A histidine, set one helical turn beyond a pair of prolines, marked this site on a LysR family transcriptional regulator from Bacillota.

Target sequence: MELRQLSYFTTIVNEGNISQAAKKLNISQPPLSHQMKLLEAELGVTLFERGSRHIRLTPAGKTFYDRALAILDLSQTARTELTAQKQEIQGVVRLGIISSAVDL

Starting minibinder, 86 residues: SNDELEDAYTDFWDLVLDGAPFEELKEKLDELMDIGGASEEERAEIREHFEEARPRIESGDFDFENNEPLAEYAQVLKEFFEEANQ

Structure prediction before any mutation:
Amino acid sequence: MELRQLSYFTTIVNEGNISQAAKKLNISQPPLSHQMKLLEAELGVTLFERGSRHIRLTPAGKTFYDRALAILDLSQTARTELTAQKQEIQGVVRLGIISSAVDL
Amino acid sequence: SNDELEDAYTDFWDLVLDGAPFEELKEKLDELMDIGGASEEERAEIREHFEEARPRIESGDFDFENNEPLAEYAQVLKEFFEEANQ
């Protein structure tokens, strides 16, 4: 299970239409559909209800959507925390320089 | 309608990826081409590429990046779909 597959899945759900999701992701529709079938096979569940242009989630699909968002958010939070630590270190150095100039 | 064309395109690929019998895929491909208003030249090109991709479709090996007959078929059908959907 890859973060890319979770991003594909949540994008399909958010767009409500696989054609629009493929456009947003800048990929063609067949590999997008294929990756979703691989994800369903790995999880052992069906995530999407069949037979509708509008995307409809199964109960498992609804559960997985909430978990996929949480996983993607945690991944982004980790990156943001590292960026904030870098900015905090850089900010302390800059404040030190400004404080020296003001003391003059 | 564009909605009907989009549904037919999506349904066709779902059937391919689900391993539907090739005769059923042929019927769905013809339906898609009818909805999209394919010319006889377009139909001939699409069918030719579809038959070339048949062994890969039937085996279920869907490597769209490295399987040249499959990738070419997907591209030809995508070009038809996008032109018809404009």

Every structure and effect reported here came from computational prediction rather than measurement.

At the start, the binder's first helix supplied most contacts, and its loop residues Phe62 and Phe64 met that target histidine, His34. Each step mutated the reference, meaning the best design up to then.

After Glu6→His/Asp18→Glu/Phe64→Gly, predicted affinity for the target was much lower. Binder Asp18 had formed salt bridges with target Lys37 and Arg50, and Phe64 had covered the target's Pro30, Pro31 and His34. The variant could not be placed reliably, and no single mutation could be blamed.

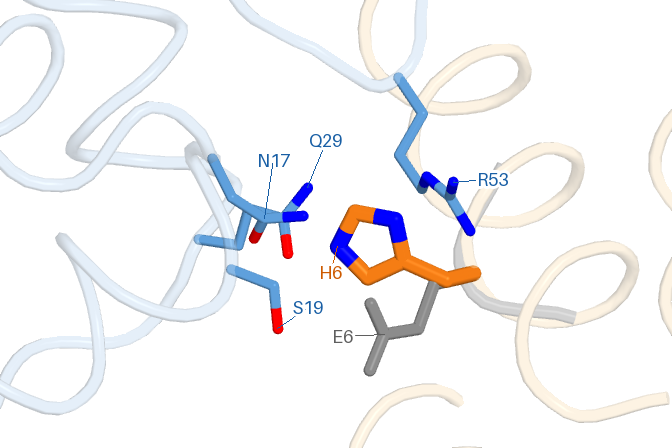
Glu6→His is overlaid on the earlier pose near target Asn17 and Ser19, with the old side chain gray, the new orange and target residues blue. Only one of the repeated predictions is pictured each time, with dashes for its possible hydrogen bonds; the text goes by what most predictions agree on, which may be fewer bonds.

Against the target, Phe64→Asn made for a much worse predicted binder, with no dependable pose. Aromatic rings stack well against proline and histidine, so a small polar amide probably could not replace the ring's contact with target Pro30, Pro31 and His34.

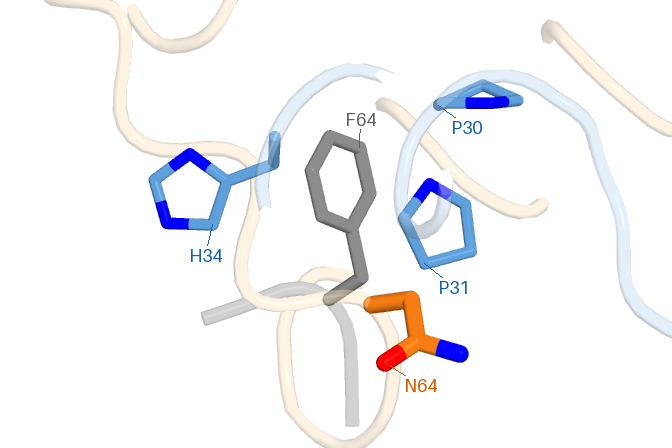
Phe64→Asn is shown beside target Pro30, Pro31 and His34.

With Asp3→Gln/Trp13→Val/Phe64→Tyr, binding was expected to fall far below the reference. Binder Asp3 had paired with target Arg53, while Trp13 and Phe64 had shared target Pro30. No credible complex emerged; the lost charge, missing indole or added hydroxyl could each have contributed.

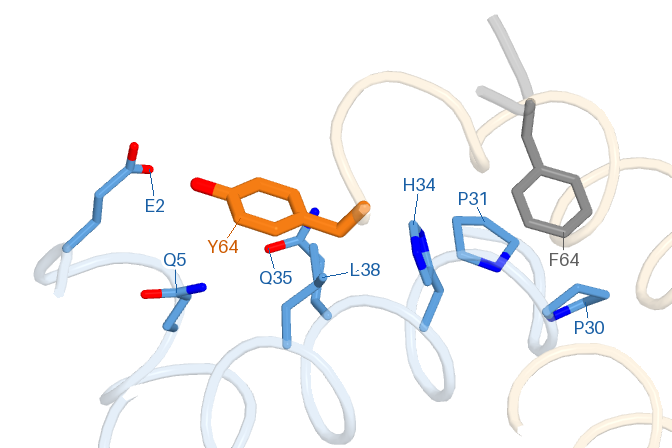
Phe64→Tyr is overlaid on the earlier pose near target Pro30, Pro31 and His34.

After Glu6→Lys/Asp18→Gly/Phe62→Ile, computed affinity dropped sharply, and placement became uncertain. The binder gave up the acid that bridged target Lys37 and Arg50, and a ring against target His34. Adding positive charge may also have suited this basic site poorly.

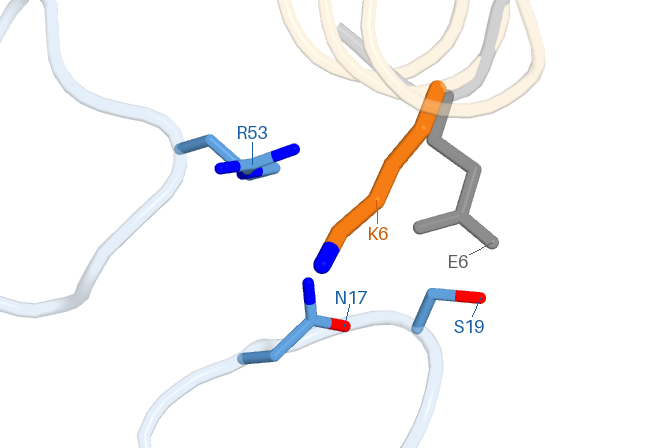
Glu6→Lys is overlaid on the earlier pose near target Asn17, Ser19 and Arg53.

Glu6→Pro/Asp14→Gly/Phe64→Tyr gave a far weaker modelled binder, without a settled pose. Binder Asp14 had formed a salt bridge with target Lys37. Proline and glycine may have destabilized the first helix, though their effects could not be separated from the tyrosine's.

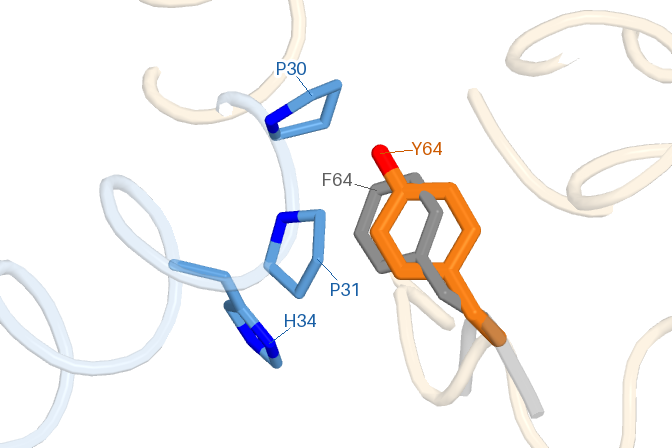
Phe64→Tyr is laid onto the earlier pose beside target Pro30, Pro31 and His34.

With Asp18→Ala, binding was expected to decrease relative to the reference. Alanine could not pair with target Lys37 and Arg50, and the pose became unreliable, suggesting that these salt bridges helped position the helix. The starting design remained the reference.

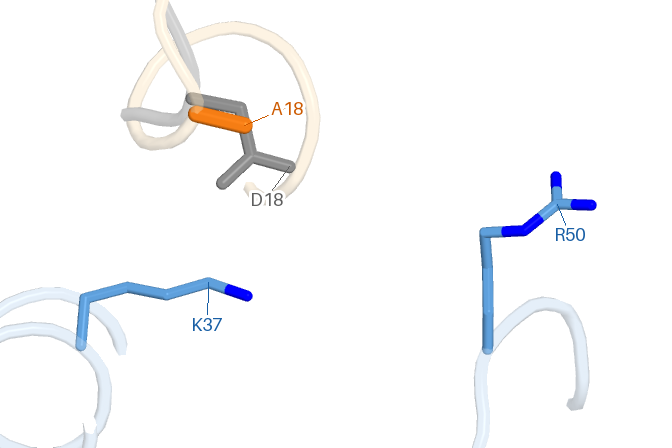
Asp18→Ala is shown with target Lys37 and Arg50.

After Asp14→Trp/Ala44→Glu/Lys78→Asp, predicted affinity was higher, and all three were carried forward. Binder position 14 traded its salt bridge for contact with target Ile18, Ser33, Met36, Phe48 and Arg50. Covering this largely nonpolar patch with an indole was the likeliest benefit, though it was not isolated. Elsewhere on the binder, Glu44 made no steady contact, and Asp78 only grazed target Ser28, where lysine had rested. Binder Ala74 reached target Pro30, while Asp3 left target Arg53.

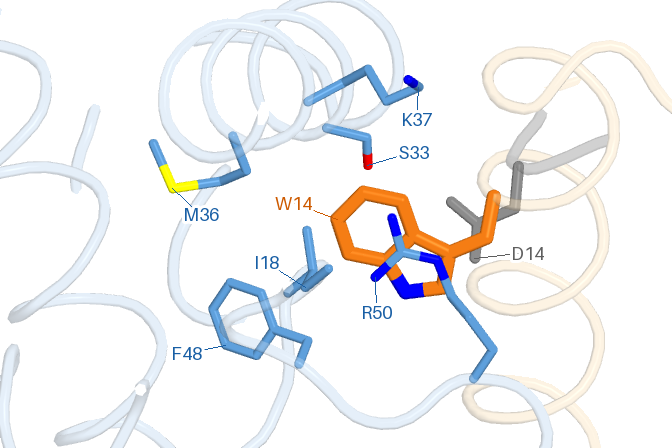
Asp14→Trp is shown among target Ile18, Ser33, Met36, Lys37, Phe48 and Arg50.

Asp7→Glu/Asp11→Ser/Phe62→Met made for a worse predicted binder. Binder Glu7 gained a salt bridge with target Arg53, Met62 kept the backbone hydrogen bond and packing with target His34, and position 11 lost only a glancing touch. These contacts did not explain the decline.

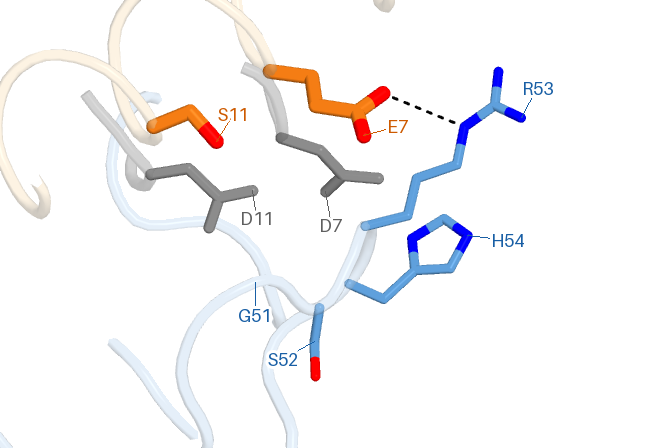
Asp7→Glu/Asp11→Ser is shown near target Gly51, Ser52, Arg53 and His34.

With Phe62→Leu/Asp78→Phe, binding was expected to decrease greatly, and no trustworthy pose remained. The binder lost a ring against target His34 and gained one where aspartate had skimmed target Ser28, Gln29 and Pro30. Either poorer packing or crowding could have been responsible.

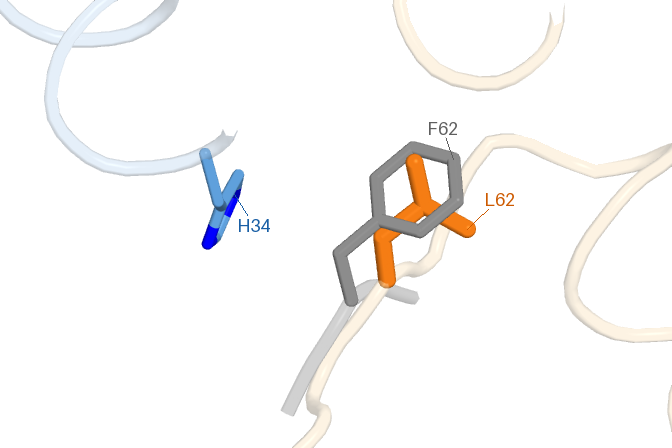
Phe62→Leu is shown beside target His34.

After Leu70→Ile, modelled affinity rose, and the variant became the reference. Neither side chain steadily touched the target from this loop position. Binder Asp78 settled against target Pro30, while Phe62 lost its backbone hydrogen bond to target His34, so the benefit was probably indirect.

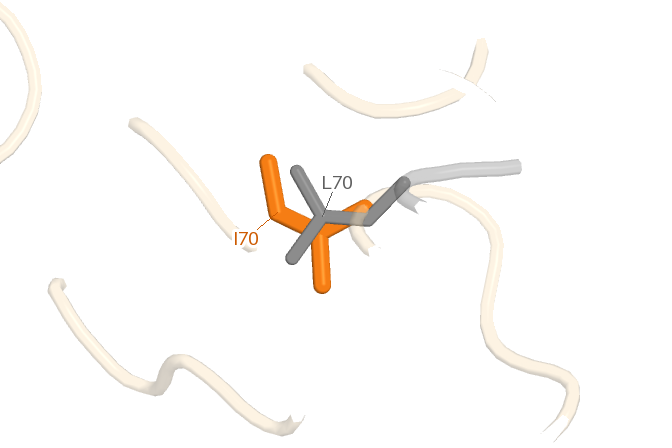
Leu70→Ile is shown with no target residue nearby.

Glu40→Asp/Arg56→Glu/Asn67→Gly produced a weaker predicted binder. None of these positions, in the third helix and a loop, steadily contacted the target. Yet binder Trp14 lost target Met36 and Asp78 lost target Pro30, suggesting that changes outside the interface had shifted the fit.

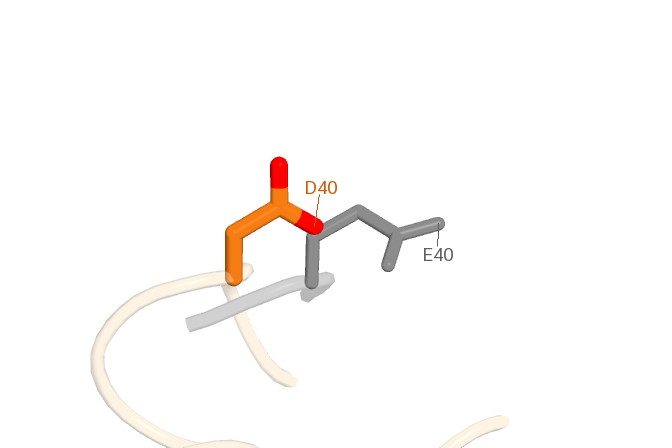
Glu40→Asp is shown with no target residue in range.

With Asp7→Trp/Trp14→Glu/Leu17→Arg, binding was expected to fall steeply, and the binder had no reliable placement. Its Trp14 had covered the nonpolar patch, and its Leu17 had lain along target Ser33, His34 and Lys37. Charges probably suited both positions poorly, while the effect of added bulk near target Arg53 remained unknown.

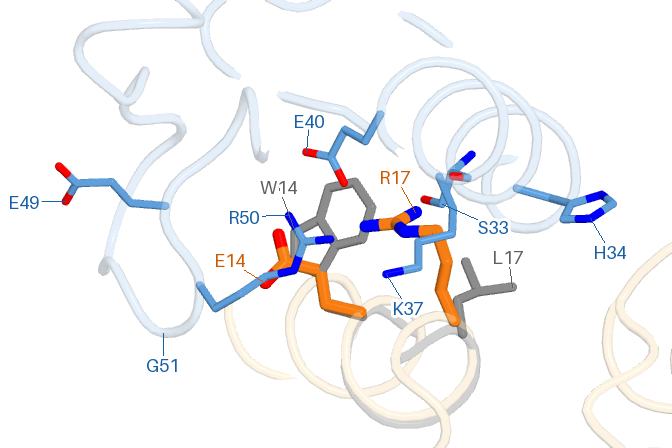
Trp14→Glu/Leu17→Arg is overlaid on the earlier pose near target Ser33, His34, Lys37 and Arg50.

After Tyr9→Met/Trp14→Ser/Asp78→Asn, computed affinity was far lower, with the pose unresolved. Binder Tyr9 had leaned on target Gln29, and Asp78 on target Pro30. Serine was presumably too small to cover the tryptophan's patch, although the other mutations may have shared the cost.

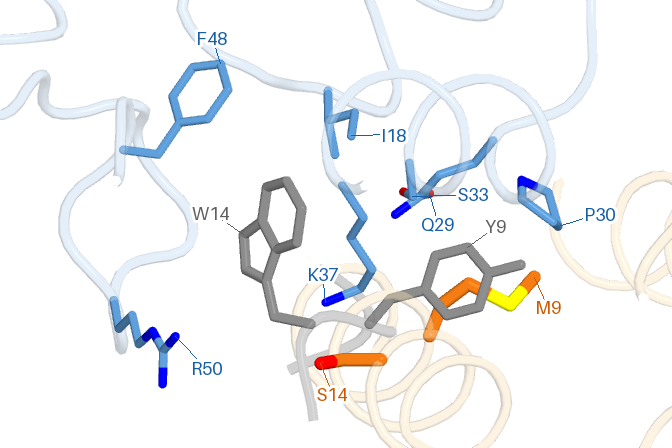
Tyr9→Met/Trp14→Ser is shown with target Ile18, Gln29, Ser33 and Phe48.

Ala74→Arg/Phe81→Leu made for a much poorer predicted binder. In the binder's fourth helix, Arg74 still met target Pro30, but Leu81 lost the ring's contact with target Ser19. The first helix seemed to shift as well: Tyr9 reached target Pro30, while Glu6, Thr10 and Trp14 lost target Asn17, Ile18 and Met36, respectively.

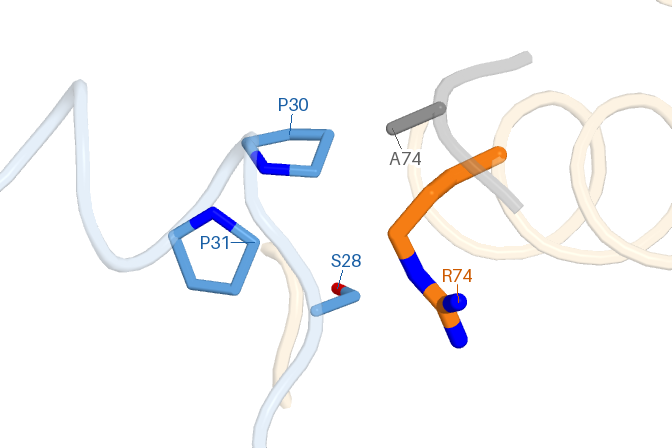
Arginine replaces Ala74 near target Ser28, Pro30 and Pro31.

With Asp7→Ser/Phe62→Gly, binding was expected to drop far below the reference. The replaced side chains had rested against target Arg53 and His34, and no convincing complex formed without them. Glycine may also have loosened the binder's loop.

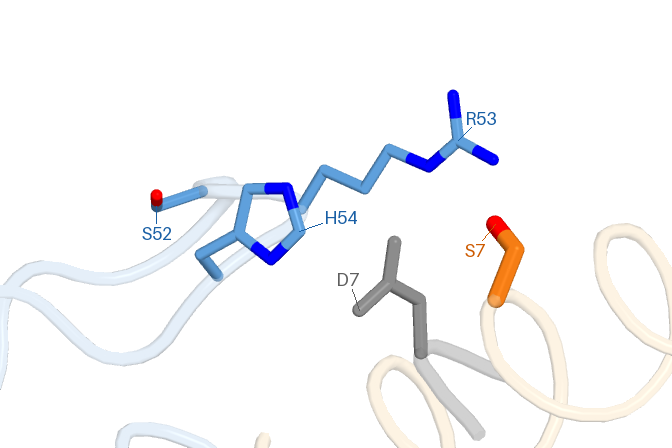
Asp7→Ser is shown beside target Ser52, Arg53 and His54.

After Phe50→Leu, predicted affinity was about the same, and the mutation was not kept. This position in the binder's third helix made no steady target contact in either form and apparently tolerated a smaller hydrophobic residue.

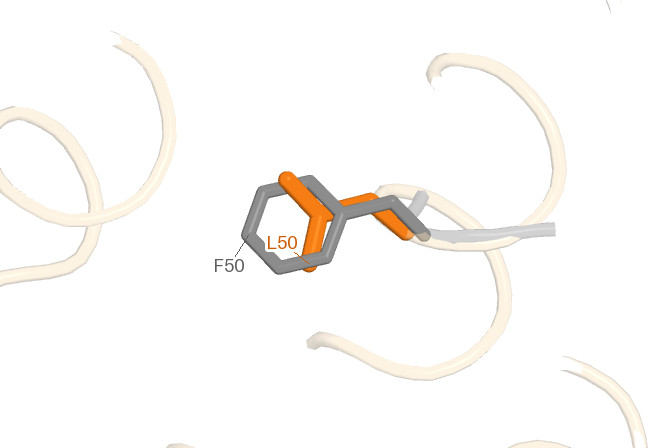
Phe50→Leu is shown without neighbouring target residues.

Tyr9→Trp/Phe81→Tyr gave a far worse modelled binder. The new side chains kept their partners, target Gln29 and Ser19, and added hydrogen bonds to them. However, binder Thr10, Trp14 and Leu17 lost target Ile18, Met36 and Lys37, respectively. The extra bulk may have levered the first helix away, costing more than the hydrogen bonds returned.

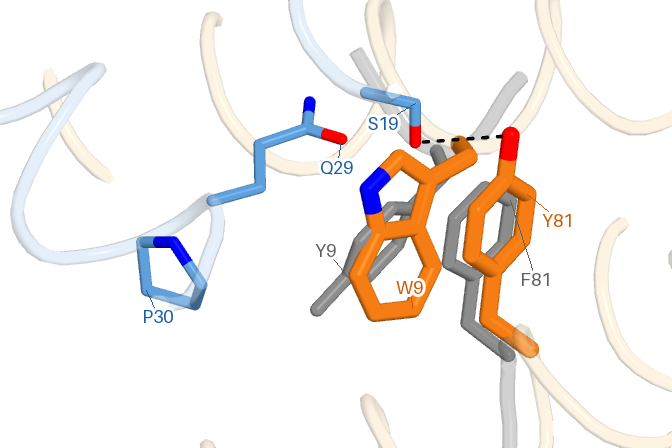
Tyr9→Trp/Phe81→Tyr is shown with target Ser19, Gln29 and Pro30.

With Ala71→Pro/Phe80→Trp, binding was expected to increase, and both were kept. Neither position steadily touched the target. Binder Glu6 gained contact with target Ser19 and a hydrogen bond to target Gln20, and Ile70 reached target Pro31. Meanwhile, binder Phe62 left target His34, and Ala74 and Asp78 left target Pro30. A stiffer loop or altered internal packing may have reseated the binder.

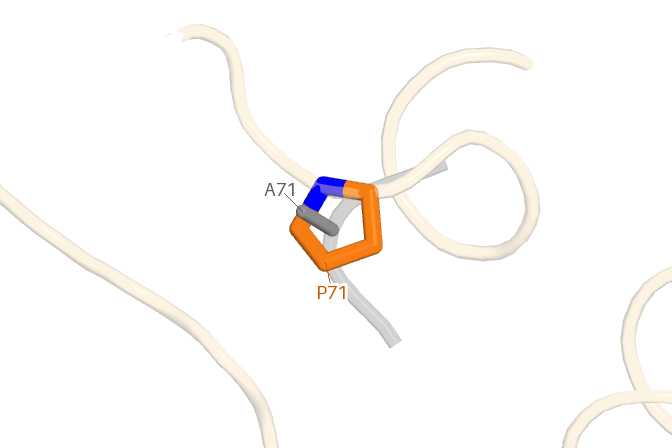
Ala71→Pro is shown with no target residue close by.

That variant was the best overall, with a confidently modelled interface and much stronger predicted binding than the start. It carried Asp14→Trp/Ala44→Glu/Leu70→Ile/Ala71→Pro/Lys78→Asp/Phe80→Trp.

Final sequence: SNDELEDAYTDFWWLVLDGAPFEELKEKLDELMDIGGASEEEREEIREHFEEARPRIESGDFDFENNEPIPEYAQVLDEWFEEANQ

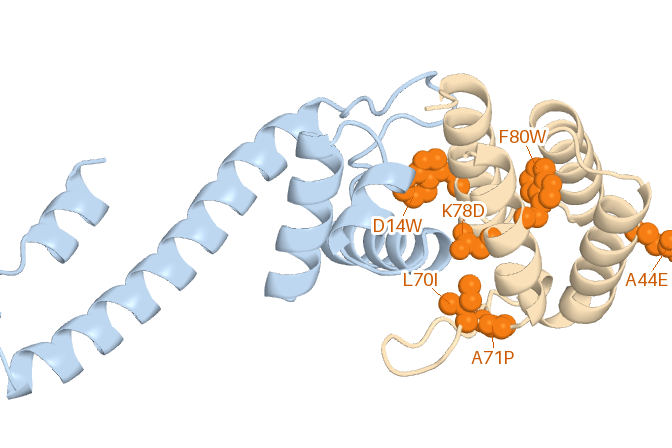
The final complex shows the target in pale blue, the binder in pale orange and the changed side chains as orange spheres.

The predictions favored a first helix with a large aromatic at binder position 14, over target Ile18, Met36 and Phe48, and aspartate at 18, paired with target Lys37 and Arg50. They also favored phenylalanine at binder position 64, against target Pro30, Pro31 and His34. Single mutations supported the choices at 18 and 64, whereas the case for 14 rested on combined changes. Around these, the best design retained Tyr9 and Thr10 at target Gln29, Trp13 on target Pro30, Leu17 along the target's helix and Phe81 on target Ser19, with Glu6 accepting hydrogen bonds from target Asn17 and Gln20.

The predictions disfavored variants that put small or polar residues in place of the interface aromatics, removed the acid at binder position 18, or enlarged 9 and 81 together. An added hydrogen bond or salt bridge did not ensure improvement, and mutations outside the interface could move predicted binding either way.